AggR is a transcriptional activator from Escherichia coli, and the target here is its AraC/XylS-type helix-turn-helix domain. The site is a mostly helical surface with adjoining loop residues, and the binder is a helical minibinder of 92 residues.

Target sequence: DKVRNTIEKDLSKRWTLAIIADEFNVSEITIRKRLESEYITFNQILMQSRMSKAALLLLDNSYQISQISNMIGFSSTSYFIRLFVKHFGITPKQFLTY

Starting binder: SDRDRRAQKLIKRLAKRYEAYKKDPNVTLKAIIELLQAIAQAVQKIRNAGADDLDDEEKREKARNVRKLRALQRKLLKFLHEEKRRKRREQQ

Folding the sequences together gives this model.
């Protein structure tokens, strides 16, 4: 939804629900209830967006995995790989070799 | 079983999105990647459902549904890389 589009403007920014609520000129409660009705949390949207960008960067094939993890806001490449597997079911290396 | 019915509906919805994307000349790489995420989440959901109490039939249903999702994942990954190559050629 529109929350995802806003986050994608700057994936490394420390987005909070408060910042998003202010961006849409609504209360945090309104945003939270909207997300709950769709069975998703703000953090889930943020991580989905970051992992989606990571996959696009992998396809570009111009960056090492450590560079990609840093570009989307992670300081630990190991943690990034673990989250990537959680979100895609395969490692970044496996993703590249298709 | 009721789990199997829900799993098959989910698989059908994801496969329908894949077929629609194949027909869409304007599909984005981002959209394809988001469908891959949805498929991976579906696998996790099915593998975690009732893990300790399934009878033999339910275990077979679960395994079949995971296999269907993994087959769809492989097709979608192949499609993603084909679309990447096609879009790179179009940028000339």
């Amino acid at each position: 939804d529109k929350v995802r589009n806003t986050i994608e403007k700057d994936l490394s920014k420390r987005w909070t629900l408060a910042i998003i609520a202010d961006e849409f000129n609504v209360s945090e409660i309104t945003i939270r209830k909207r997300l709950e009705s769709e069975y998703i949390t703000f953090n889930q949207i943020l991580m989905q967006s970051r992992m989606s960008k990571a996959a696009l960067l992998l396809l570009d094939n111009s960056y090492q995995i450590s560079q990609i993890s840093n570009m989307i806001g992670f300081s630990s490449t190991s943690y990034f790989i673990r989250l990537f597997v959680k979100h895609f079911g395969i490692t970044p290396k496996q993703f590249l070799t298709y | 079983s009721d789990r199997d019915r829900r799993a098959q509906k989910l698989i059908k919805r994801l496969a329908k999105r894949y077929e629609a994307y194949k027909k869409d000349p304007n599909v984005t790489l981002k959209a394809i990647i988001e469908l891959l995420q949805a498929i991976a989440q579906a696998v996790q959901k099915i593998r975690n459902a009732g893990a300790d109490d399934l009878d033999d039939e339910e275990k077979r249903e679960k395994a079949r549904n995971v296999r269907k999702l993994r087959a769809l994942q492989r097709k979608l990954l192949k499609f993603l890389h084909e679309e990447k190559r096609r879009k790179r050629r179009e940028q000339q």

All structures and binding effects described here, however plausible, are computed predictions rather than measurements. Each round edits binder residues in the running best, which at first is the starting design.

## Round 1: Positions 33 and 40

We begin with I33->M/A40->L in helix 2. I33 rests against target S52, A55, L56 and F88, and A40 also meets F88. This variant is predicted to be a far weaker binder. It has no reliable modelled placement, so crowding around F88 is only a guess.

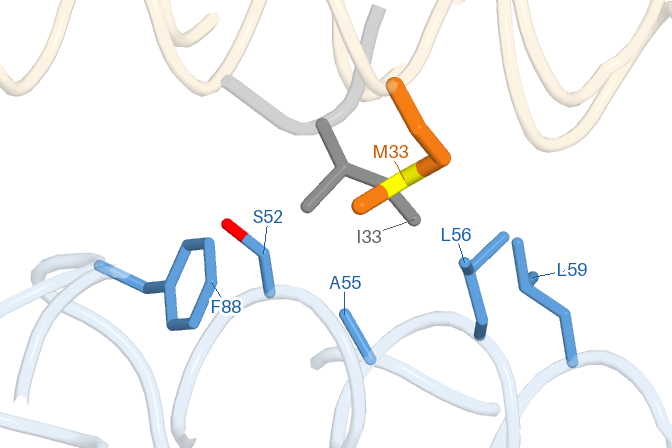
I33->M beside target S52, A55, L56, L59 and F88, with the old side chain gray, the new one orange and target residues blue. These views use one predicted model apiece and draw its polar contacts as dashes; only those that persist from model to model count as bonds in the text.

## Round 2: Positions 34 and 77

E34->Q/L77->N replaces a glutamate near the like-charged target E8 and a leucine lying against target I90, F95 and Y98. Predicted affinity goes down. Q34 makes no lasting contact, N77 keeps only Y98, and binder Q41 loses its hydrogen bond to the target K86 backbone. Lost hydrophobic packing probably outweighs any relief of repulsion.

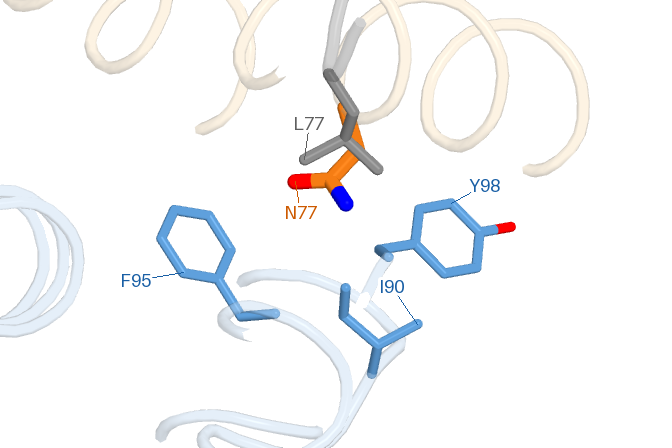
L77->N with target I90, F95 and Y98.

## Round 3: Positions 37, 84 and 88

Next comes Q37->M/K84->N/R88->K. Q37 hydrogen-bonds to the target Q48 backbone and touches F88, K84 contacts target L59 and bonds to its backbone, and R88 grazes L59 and D60. The prediction flags affinity as up, and these edits carry forward.

M37 lies against target S52, H87 and F88, N84 preserves the L59 contacts, and K88 bonds to the L59 and D60 backbones. Flexible, nonpolar methionine plausibly suits the aromatic rings, though no edit is isolated.

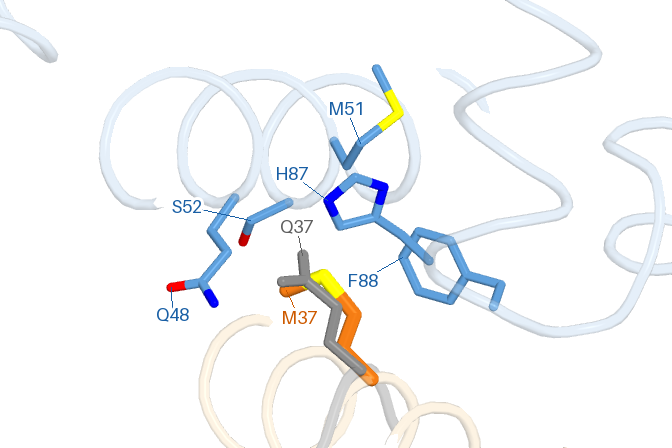
Q37->M among target Q48, M51, S52, H87 and F88.

## Round 4: Positions 40 and 85

A40->V/R85->K alters an alanine on target F88 and an arginine brushing target Y98. The variant is predicted to bind about as well as the running best, which stays unchanged. V40 adds target H87, while K85 has no stable partner. Modest growth at position 40 seems tolerated.

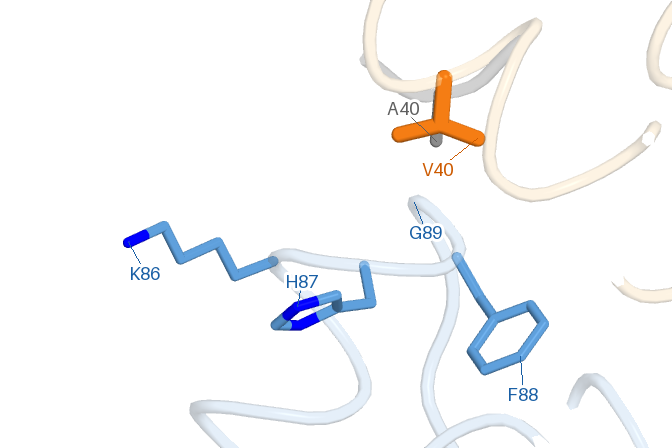
A40->V beside target K86, H87, F88 and G89.

## Round 5: Positions 41 and 73

Consider Q41->E/Q73->Y. In the running best, Q41 skims target Q48 and Q73 hydrogen-bonds to the target F88 backbone. Computed affinity holds about steady, and neither edit is kept. E41 has no lasting contact and binder L77 loses target I90, but Y73 retains the backbone bond, which may explain the tolerance.

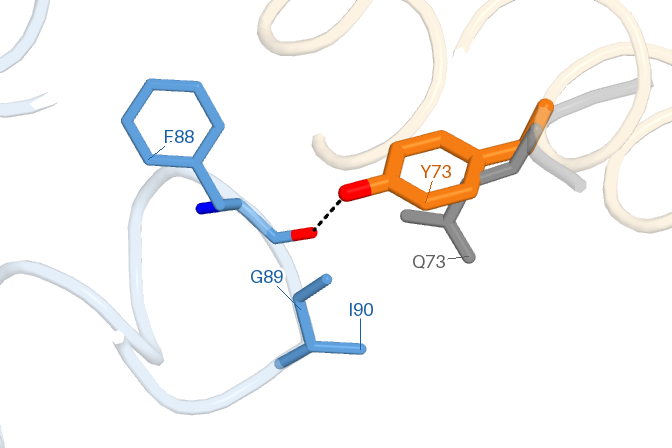
Q73->Y near target F88, G89 and I90.

## Round 6: Positions 67 and 74

R67->K/R74->K swaps two helix 3 arginines, the first without a regular target contact and the second just reaching target Y98. Predicted affinity registers as flat, so the running best stands. The lysines repeat that pattern, as one might expect when peripheral residues keep their charge.

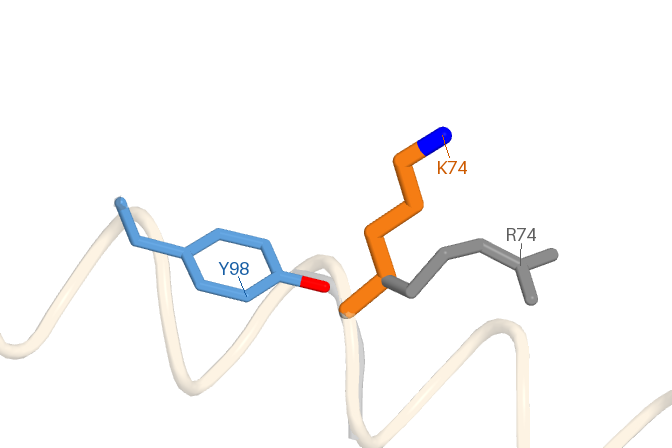
R74->K beside target Y98.

## Round 7: Positions 33 and 73

I33->M/Q73->W revisits the isoleucine on target S52, A55, L56 and F88, and the glutamine bonded to the F88 backbone. The result is modelled as a far weaker binder. M33 adds target F95, and W73 trades the hydrogen bond for packing against F88 and I90. Meanwhile, binder A40 loses F88 and binder L77 loses I90, suggesting that the new side chains displace their neighbours.

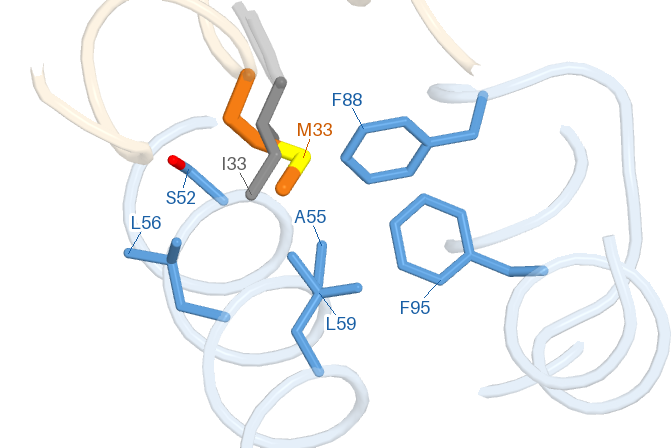
I33->M among target S52, A55, L56, L59, F88 and F95.

## Round 8: Positions 34, 80 and 84

Now take E34->H/L80->T/N84->I. E34 currently has no stable partner, L80 touches target L59 and F95, and N84 contacts L59 and bonds to its backbone. Predicted affinity falls. H34 gains a hydrogen bond to target S52, but T80 loses F95, I84 loses the backbone bond, and binder K88 loses both of its own. The helix 3 losses likely outweigh the gain.

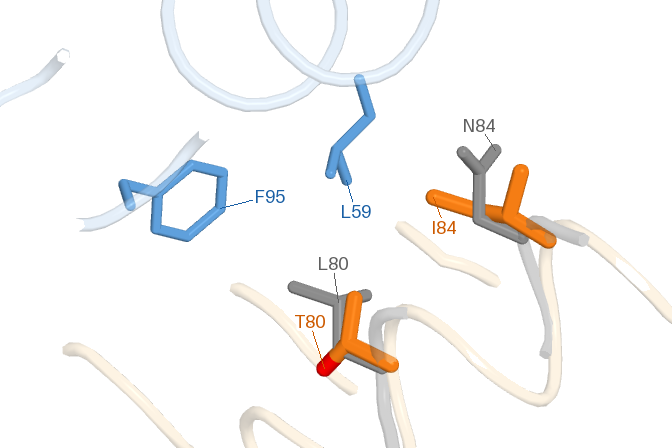
L80->T/N84->I with target L59 and F95.

## Round 9: Positions 30 and 88

K30->Q/K88->T replaces one lysine salt-bridged to target E8 and another bonded to the target L59 and D60 backbones. The affinity prediction reads roughly flat, and the edits are not adopted. Q30 only grazes target E8, S52 and L56, and T88 has no persistent contact. These lysine interactions appear dispensable, perhaps because water competes for them.

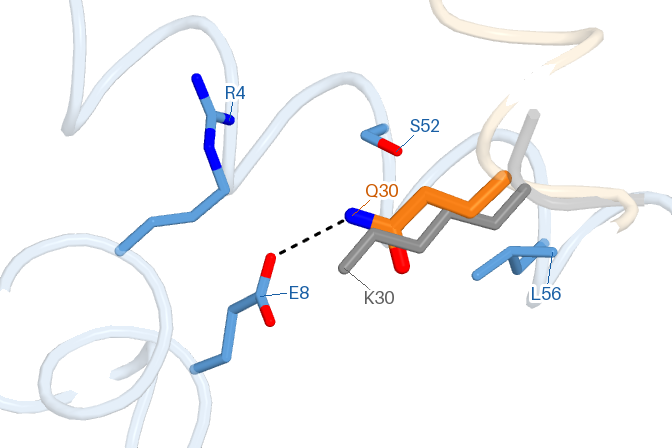
K30->Q near target R4, E8, S52 and L56.

## Round 10: Positions 37, 41 and 84

M37->S/Q41->L/N84->D changes the methionine on target S52, H87 and F88, the glutamine skimming Q48, and the asparagine bonded to the L59 backbone. This variant is expected to be a far weaker binder.

S37 touches target Q48 and hydrogen-bonds to S52 and H87, and L41 reaches target I40 and Q44. However, binder positions 33, 37 and 40 all lose F88, and D84, lacking a side-chain donor, loses the backbone bond. The new contacts apparently cannot repay these losses.

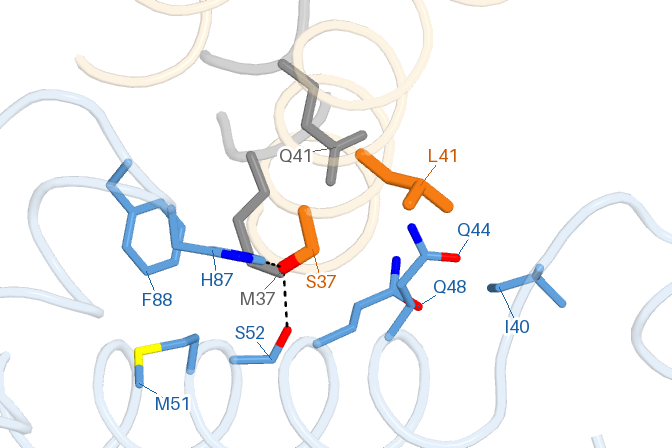
M37->S/Q41->L with target I40, Q44, Q48, S52, H87 and F88.

## Round 11: Positions 33, 77 and 78

In I33->L/L77->S/K78->A, the original I33 meets target S52, A55, L56 and F88, L77 covers I90, F95 and Y98, and K78 brushes Y98. Computed affinity drops sharply. L33 exchanges S52 for F95, S77 keeps only Y98, and A78 has no regular contact. As in round 2, a polar residue at 77 is a likely contributor, although the reshaped position 33 may matter too.

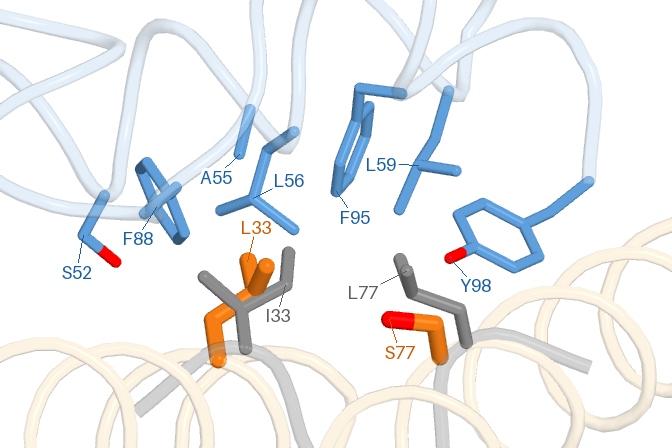
I33->L/L77->S with target S52, A55, L56, F88, F95 and Y98.

## Round 12: Positions 22 and 34

K22->Q/E34->Y edits two residues without lasting target contacts, in helices 1 and 2. The prediction flags affinity as up, and both edits join the running best. Q22 remains unengaged, whereas Y34 settles against target R4, Q48 and S52. Tyrosine, whose broad ring and hydroxyl suit a polar surface, is the likelier cause, though it is not tested alone.

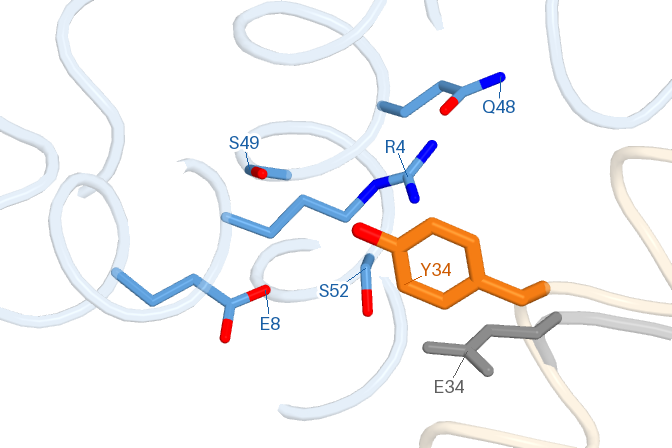
E34->Y among target R4, E8, Q48, S49 and S52.

## Round 13: Positions 34, 74 and 88

Y34->F/R74->E/K88->Y alters that tyrosine on target R4, Q48 and S52, an arginine now resting on Y98, and the lysine bonded to L59 and D60. The variant is predicted to be a far weaker binder. It sits differently on the target: F34 grazes Y98, E74 meets L56, and Y88 has no stable partner. With the whole pose changed, the contacts cannot identify the responsible edit.

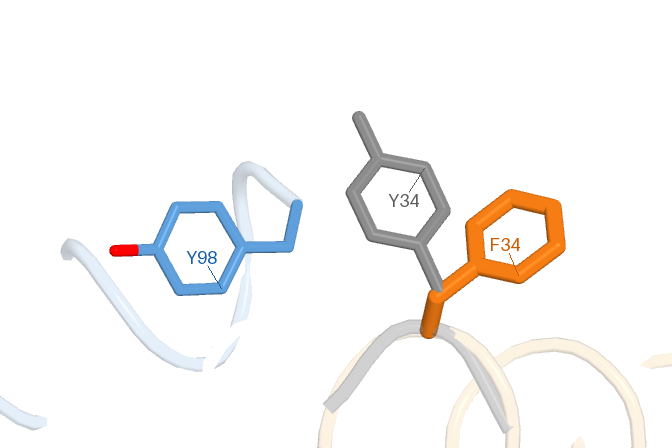
Y34->F near target Y98, with the old binder laid onto the new pose.

## Round 14: Positions 18 and 74

Y18->F/R74->D changes an unengaged helix 1 tyrosine and the arginine on target Y98. Modelled affinity holds about steady, leaving the running best in place. F18 stays unengaged, D74 hydrogen-bonds to Y98, and binder K78 now leans on Y98. Negative charge at 74 alone therefore seems unlikely to explain round 13.

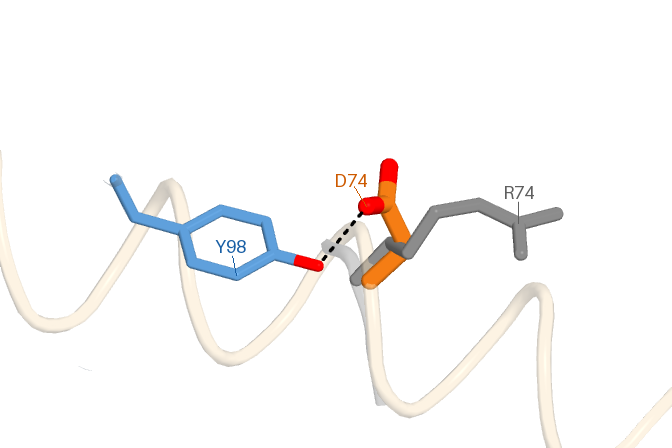
R74->D beside target Y98.

## Round 15: Positions 2 and 21

D2->E/Y21->F concerns helix 1 residues with no regular target contact. Predicted affinity comes back essentially flat, and neither edit is kept. The replacements also stay off the interface, which probably explains the result.

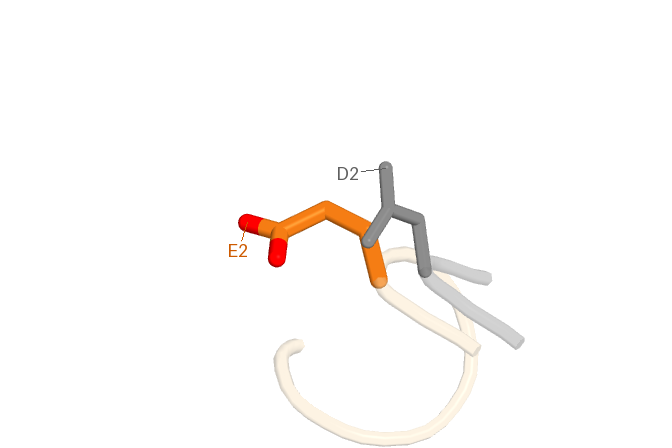
D2->E, with no target residue close enough to draw.

## Round 16: Positions 36, 74 and 81

Consider L36->F/R74->L/H81->M. L36 touches target F88, R74 touches Y98, and H81 contacts L59, L96 and Y98 while hydrogen-bonding to the F95 backbone. This variant is computed to be a weaker binder. F36 gains target I90 as binder L77 loses it, L74 only skims Y98, and M81 meets L59 and F95 without the bond. Losing histidine's combination of ring and donor may contribute.

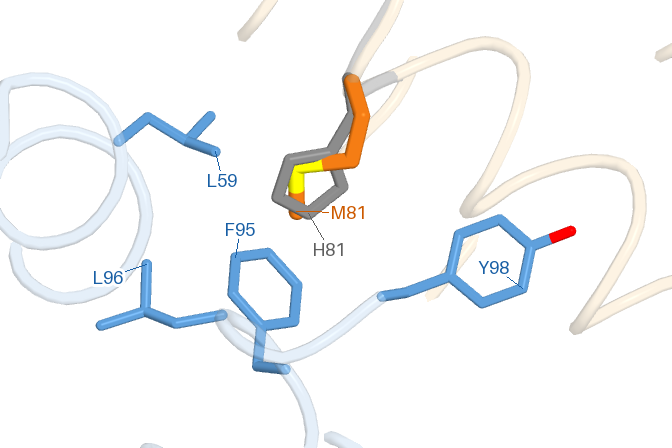
H81->M among target L59, F95, L96 and Y98.

## Round 17: Positions 40, 44 and 77

A40->S/Q44->N/L77->I replaces the alanine on target F88, a glutamine grazing K86, and the leucine on I90, F95 and Y98. Predicted affinity goes down. S40 and N44 bond to the target F88 and K86 backbones respectively, yet I77 keeps only Y98. Isoleucine is also hydrophobic, so shape probably matters at 77 as well.

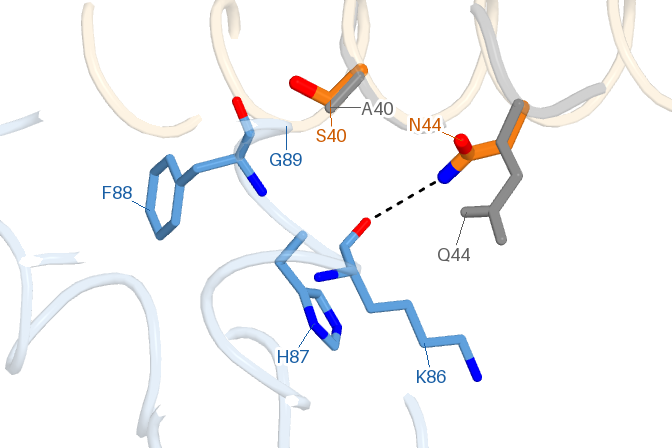
A40->S/Q44->N beside target K86, H87, F88 and G89.

## What the target wants

The best design overall comes from round 12. It carries K22->Q/E34->Y/Q37->M/K84->N/R88->K and is predicted to bind far better than the start, with a confidently modelled interface.

Final binder: SDRDRRAQKLIKRLAKRYEAYQKDPNVTLKAIIYLLMAIAQAVQKIRNAGADDLDDEEKREKARNVRKLRALQRKLLKFLHEENRRKKREQQ

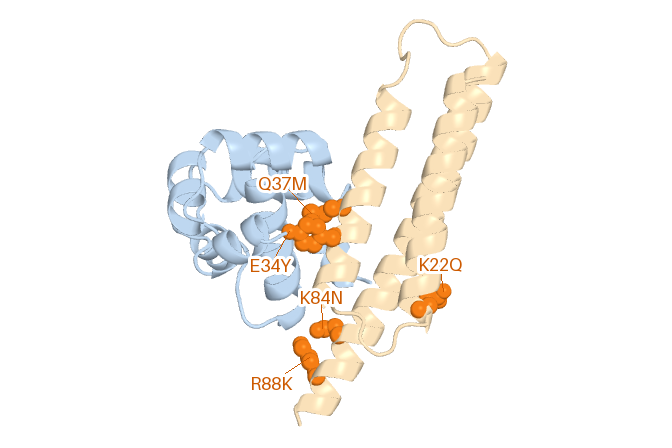
The final complex, with the target pale blue, the binder pale orange and side chains that differ from the start as orange spheres.

On binder helix 2, the predictions favor nonpolar packing around target F88, supplied by I33, L36, M37 and a small residue at 40, with tyrosine at 34 against target R4, Q48 and S52. On helix 3, they favor leucines at 77 and 80, together covering target L59, I90, F95 and Y98, and hydrogen-bond donors at 73, 81 and 84 for the target backbone. The tested helix 1 positions and the charges at 30, 74 and 88 appear more forgiving.

The predictions disfavor designs that replace I33 or L77, put small polar residues at 37 or 80, or remove the donors at 81 or 84. Each warning comes from combined edits, but together they suggest that extra hydrogen bonds do not make up for disturbed hydrophobic packing at this site.